Redesigning a minibinder against SlyA, one mutant at a time

A surface that mixes oily side chains with charged ones poses a chemical problem: a binder must shield the first kind from water while leaving the second with water or a polar partner. The target here, the transcriptional regulator SlyA from Lachnospiraceae, offered such a surface, mostly along helices. The binder was a 63-residue minibinder that met it with two helices and the loop between them.

Target sequence: METNIAPGLRFSILDREFKRKLEERANRMGLTAVQLRVLGELSRAESMGACEINQKDLEKALAVTHPTMTEIIKRLEKKKAVICTQSKVDARYKKINCADEYKNIHIELKKMDWEIFNKICAGIPEEDIQTFLKASEKMLENIEK

Starting binder: SESMKQFLKDLASFASFLYNLFKQFLGEDGKSPSGRTEEELAELVQKAKDKLDEEADKYEDDQ

All structures and binding outcomes here were computed, and none was measured. Each mutant was made from, and compared with, the best design so far, called the incumbent.

Introducing L11E+F25R gave a predicted decline in binding. On the binder's first helix, Leu11 had rested against target Phe11, and binder Phe25 among target Trp114, Phe117, Ile129 and Leu133. The mutant could not be placed reliably. Both changes put charge against hydrophobic surface, where shedding water is costly, so either could have been responsible. The starting design stayed.

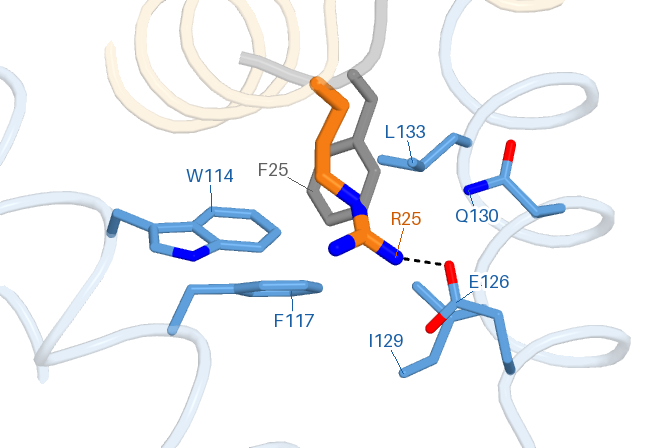
F25R beside target Trp114, Phe117, Ile129 and Leu133, with the old side chain gray, the new one orange and target residues blue. Only one of the repeated predictions is pictured each time, with dashes for its possible hydrogen bonds; the description keeps to bonds found in a majority of the models.

My read on N20P+D53Y was probably no real difference in predicted affinity. Binder Asn20 had grazed target Arg37 and Asp113, and proline settled against Asp113. On the second helix, binder Tyr53 reached target Ala63, whereas the aspartate had lacked a steady partner. Proline's strain on a helix may have offset these contacts, or neither change mattered much. Neither was kept.

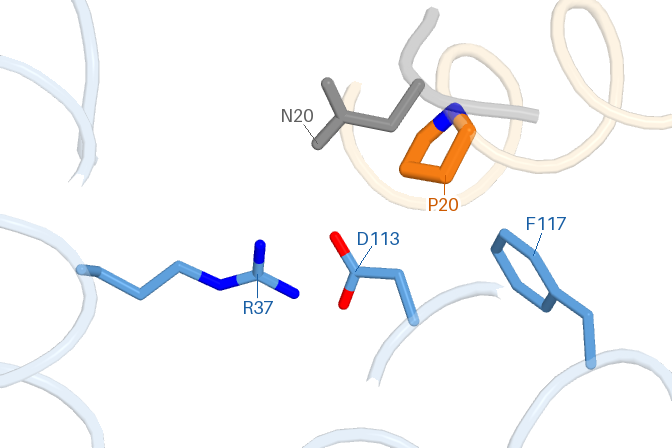
N20P with target Arg37, Asp113 and Phe117.

L18W in the binder was expected to lower affinity for the target. Leu18, on the binder's first helix, had fitted against target Phe132 and Ser136, and with tryptophan no dependable arrangement emerged. Both side chains are hydrophobic, so the likely trouble was fitting a broad, rigid ring into a space suited to leucine. Leucine stayed.

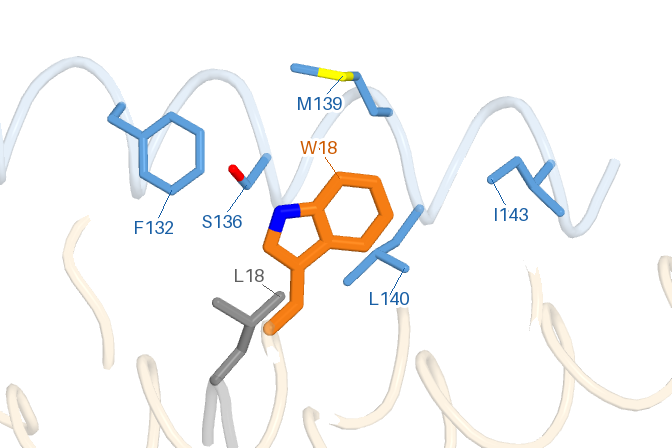
L18W near target Phe132, Ser136 and Leu140.

My guess from the models was that E38R strengthened binding. Neither side chain at this second-helix position held a steady target contact. Elsewhere, binder Asn20 gained contact with target Phe117 as binder Phe25 lost it, and binder Ser34 lost a hydrogen bond to target Glu137. These shifts did not explain the gain, though reversing the charge may have suited the site's acidic residues. This mutant became the incumbent.

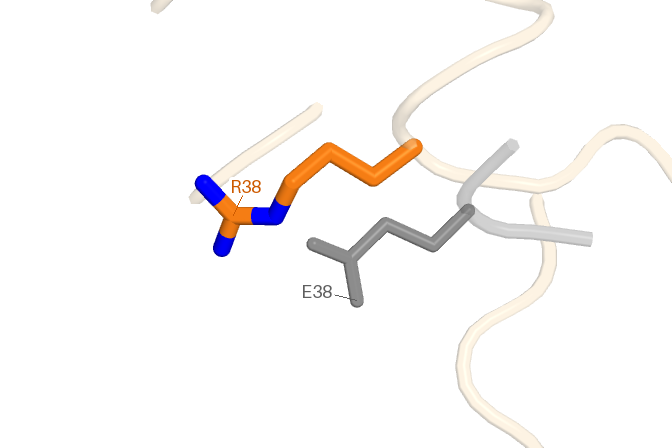
E38R, with no target residue near enough to draw.

Introducing L18R+P33S brought a steep decline in predicted binding. Binder Leu18 had touched target Phe132, Ser136 and Leu140, while Pro33 in the binder's loop had lain against target Leu133 and Lys134. The mutant's placement was uncertain. Burying arginine was a plausible cause, but serine could also have loosened the loop, and the pair was discarded.

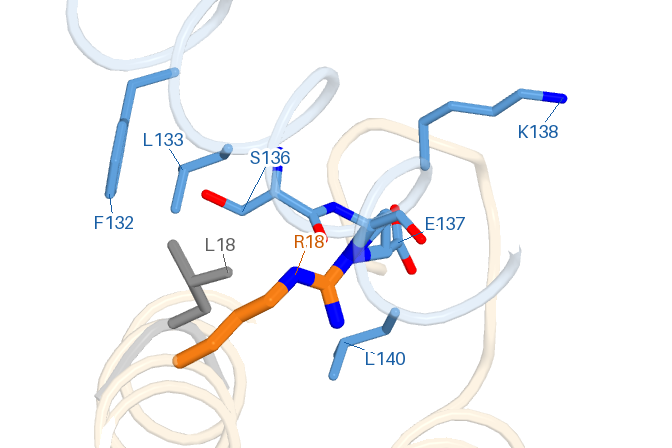
L18R near target Phe132, Ser136 and Leu140.

My read on D10S+L44K was probably a large loss in computed affinity. Binder Asp10, on the first helix, had met target Gly8 and Ser12; binder Leu44, on the second, had covered target Leu140 and Glu141. Neither replacement could be positioned with confidence. Lysine might seem a good partner for that glutamate, but it may have covered the neighboring leucine poorly. The serine's share was unknown, and the incumbent stood.

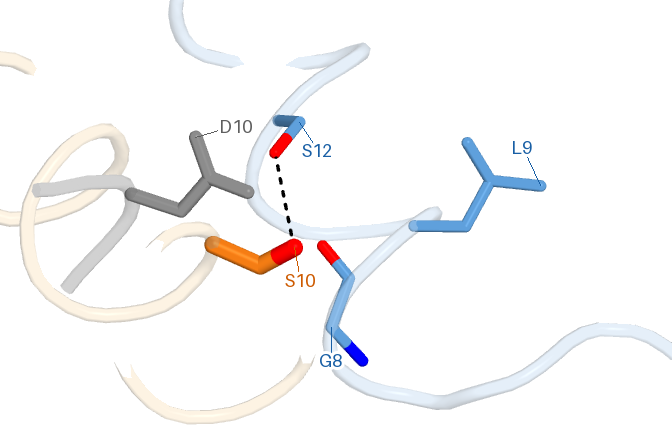
D10S with target Gly8, Leu9 and Ser12.

E2Y+L21M in the binder was expected to raise affinity greatly. Near the binder's amino terminus, Glu2 had lacked a steady partner, whereas tyrosine lay against target Ala6 and Gly8 and hydrogen-bonded to the latter's backbone. On the first helix, binder Met21 kept leucine's contacts with target Phe117, Phe132 and Leu133, perhaps fitting them more closely through its flexibility. Binder Asp10 and Asn20 gained hydrogen bonds to the target's Leu9 backbone and Arg37, respectively, and binder Phe25 regained target Phe117. Credit could not be divided, and both changes entered the incumbent.

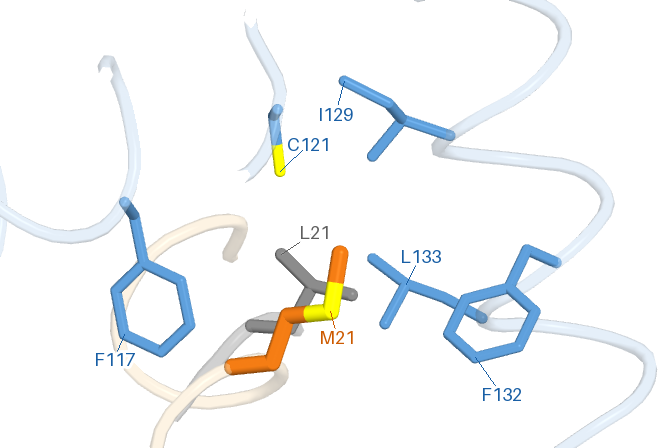
L21M among target Phe117, Phe132 and Leu133.

Introducing L41R+K51L produced a sharp fall in predicted binding. On the second helix, binder Leu41 had leaned on target Glu137, and binder Lys51 on target Ile143. Arginine beside glutamate and leucine beside isoleucine looked sensible, yet no trustworthy complex resulted. Arginine may have disturbed the binder loop that already engaged that glutamate, but the contacts left the cause open. Both changes were dropped.

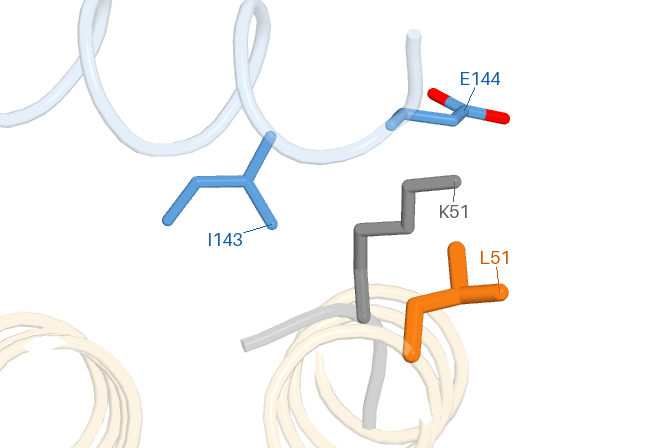
K51L beside target Ile143 and Glu144.

My read on N20P, now alone, was probably a loss in modelled affinity. Proline kept the asparagine's contacts with target Phe18 and Phe117 but gave up its hydrogen bond to target Arg37. The binder's loop also lost contacts with target Leu133 and Glu137, although binder Phe14 gained target Phe132. That hydrogen bond had been absent when proline was first tried, so this incumbent may have had more to lose. Asparagine stayed.

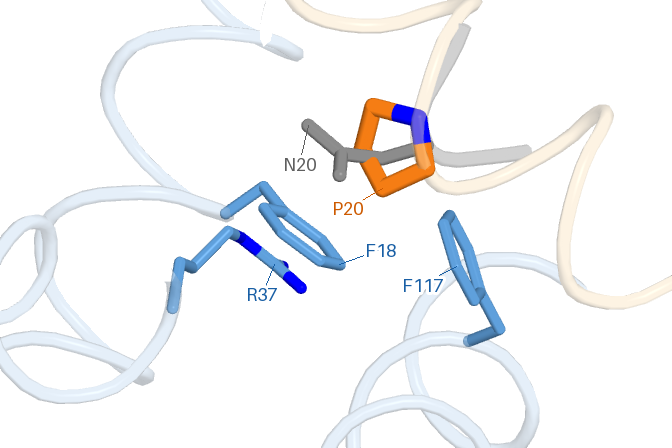
N20P with target Phe18, Arg37 and Phe117.

F17V+M21I in the binder's first helix was expected to lower affinity. Binder Phe17 had spanned target Leu14, Asp15, Phe18 and Phe117; valine lost Leu14 and Phe117 while picking up target Lys19. Binder Ile21 touched target Phe18 and Phe117 but lacked methionine's reach to target Phe132 and Leu133. These shorter side chains, which branch next to the backbone, probably filled the hydrophobic surface less well and suited a helix less. The incumbent remained.

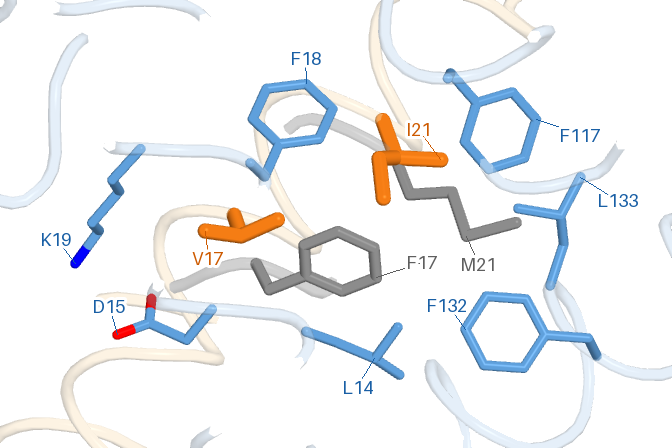
F17V+M21I with target Leu14, Phe18, Phe117, Phe132 and Leu133.

My guess from the predictions was that F25V+V45F weakened binding severely. Binder Phe25 had contacted target Phe117, Cys121, Ile129 and Leu133, of which valine retained only Leu133. On the second helix, binder Val45 had skimmed target Leu140, while phenylalanine met target Ala63. A salt bridge that binder Arg38 had by then formed with target Glu41 also disappeared. An aromatic ring added elsewhere apparently could not replace the one removed, and neither change was kept.

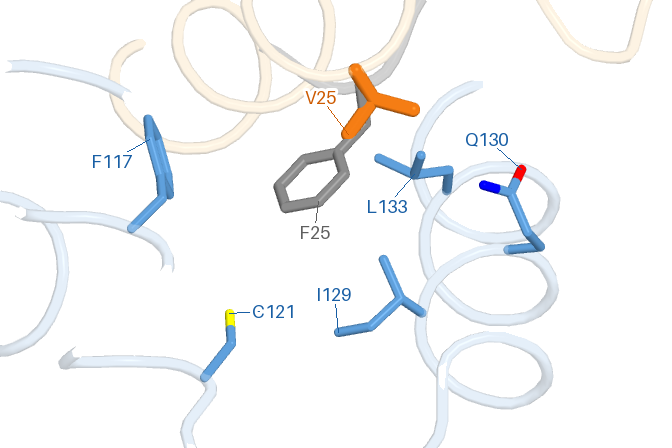
F25V among target Phe117, Cys121, Ile129 and Leu133.

Introducing Y19V+L44M led to a large predicted decline in binding. Binder Tyr19, on the first helix, had touched target Ala61 and hydrogen-bonded to its backbone; valine made no lasting contact. Binder Met44 kept leucine's partners, target Leu140 and Glu141, but binder Ala48 lost its hold on Leu140. The missing tyrosine contacts, valine's poor helix preference or altered packing around methionine could each have contributed. The incumbent was unchanged.

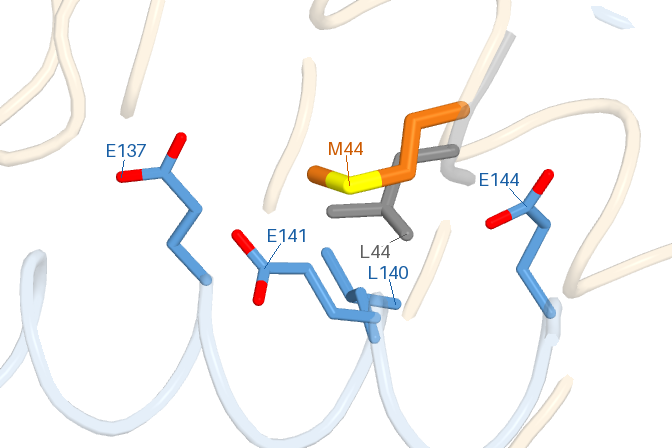
L44M beside target Glu137, Leu140 and Glu141.

My read on S32Y+Q46W was probably no real shift in predicted affinity. In the loop, binder Ser32 had hydrogen-bonded to target Glu137, and tyrosine simply rested against it. On the second helix, binder Trp46 touched target Ala63, as glutamine had. Hydrogen bonds came and went elsewhere, and binder Pro33 lost its target contacts. The extra bulk seemed only to trade interactions, so the incumbent stayed.

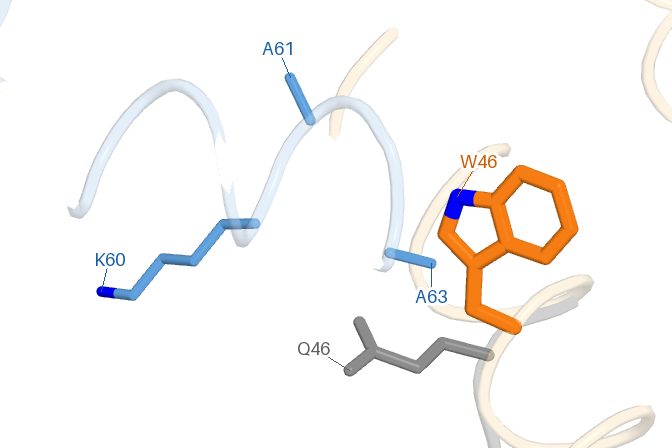
Q46W near target Lys60, Ala61 and Ala63.

Y19L+F25Y in the binder was expected to raise affinity. Binder Leu19 gave up tyrosine's hydrogen bond and only brushed target Ala61, Leu62 and Ala63. Binder Tyr25 kept a ring against target Phe117, Ile129 and Leu133, though not Cys121. Meanwhile, binder Lys23 left the like charge of target Arg37, formed a salt bridge with target Glu41 and hydrogen-bonded to the target's Ala61 backbone. That better charge pairing may have helped, though neither change was isolated. Both entered the incumbent, suggesting that the tyrosine's lost hydrogen bond alone had not explained the Y19V+L44M result.

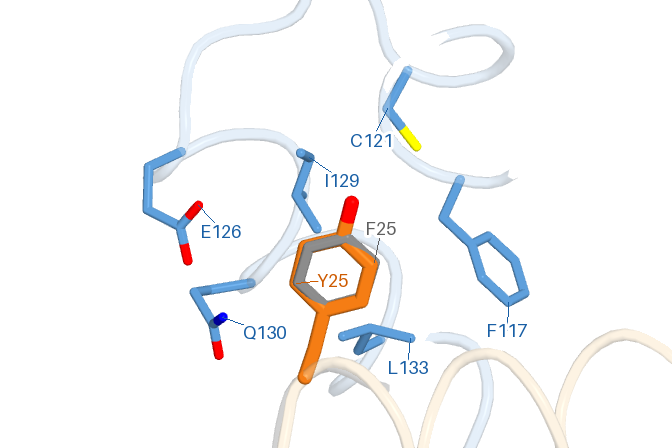
F25Y among target Phe117, Cys121, Ile129 and Leu133.

My guess from the models was that N20W+S34D weakened binding. Binder Trp20 kept asparagine's contacts with target Phe18 and Phe117, added target Ile116 and Ile120, and hydrogen-bonded to target Asp113. However, binder Phe17 lost target Phe117. In the loop, binder Asp34 kept a backbone hydrogen bond to target Glu137 but lost serine's side-chain bond and set negative charge beside target Glu137 and Glu141. Repulsion or crowding may have outweighed the added contacts, and the pair was rejected.

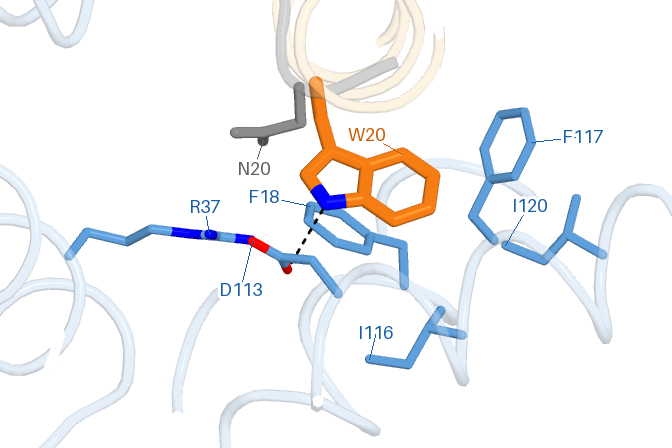
N20W with target Phe18, Asp113, Ile116, Phe117 and Ile120.

Introducing Y2F+L52R caused a large drop in predicted binding. Binder Tyr2 by then only grazed target Leu9, and phenylalanine found no steady partner. On the second helix, binder Leu52 had sat against target Ile143, which arginine scarcely reached. Binder Ser13 also lost its hydrogen bond to target Asp15, and binder Lys23 its salt bridge. Losing either the hydroxyl or the hydrophobic contact may have unsettled the interface. Neither change was kept.

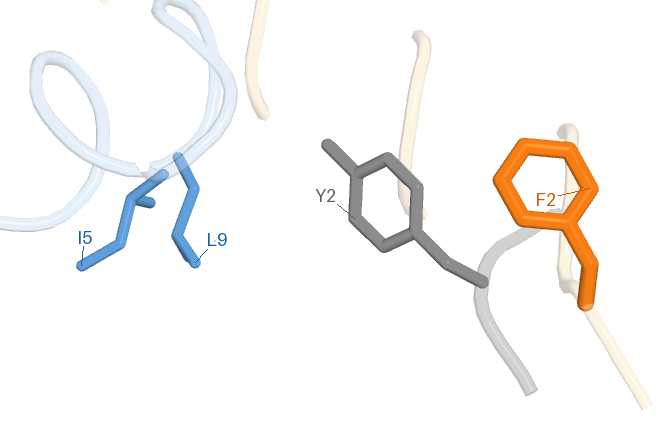
Y2F near target Ile5 and Leu9.

The best design overall therefore carried E2Y+Y19L+L21M+F25Y+E38R. It was predicted to bind far better than the start, with a confidently modelled interface.

Final binder: SYSMKQFLKDLASFASFLLNMFKQYLGEDGKSPSGRTREELAELVQKAKDKLDEEADKYEDDQ

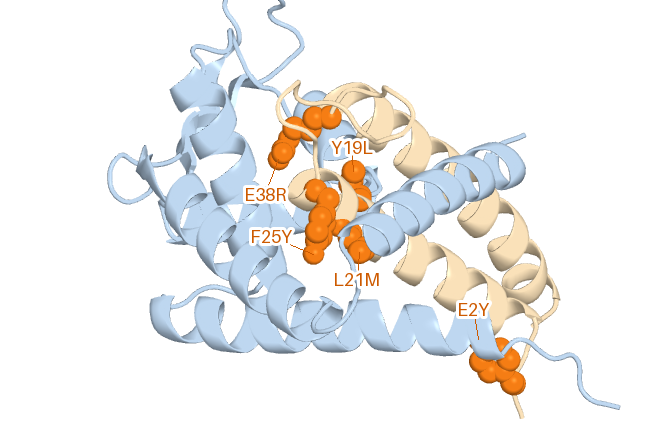
The final complex, with the target pale blue, the binder pale orange and side chains that differ from the start as orange spheres.

The predictions favored a hydrophobic face on the binder's first helix: Phe14, Phe17, Leu18, Met21, Phe22 and Tyr25, covering target Phe11, Phe18, Phe117, Ile129, Phe132, Leu133 and Leu140. The better designs had aromatic rings at binder positions 17 and 25, leucine at 18 and flexible methionine at 21. On the second helix, binder Leu41, Leu44, Ala48 and Leu52 extended this cover along the target from Glu137 to Ile143.

Around that core, the models favored polar matching: binder Ser32, Ser34 and Arg36 facing the acidic patch of target Glu137 and Glu141, and binder Lys23 and Arg38 facing target Glu41. They also favored keeping binder Tyr2 and Asn20. They disfavored charge in place of hydrophobic contacts, valine in place of core rings, tryptophan at binder position 18, proline at 20 where it cost a hydrogen bond, and an acid at 34. Most of these preferences came from paired changes and remained inferences; only L18W, E38R and N20P were tested alone.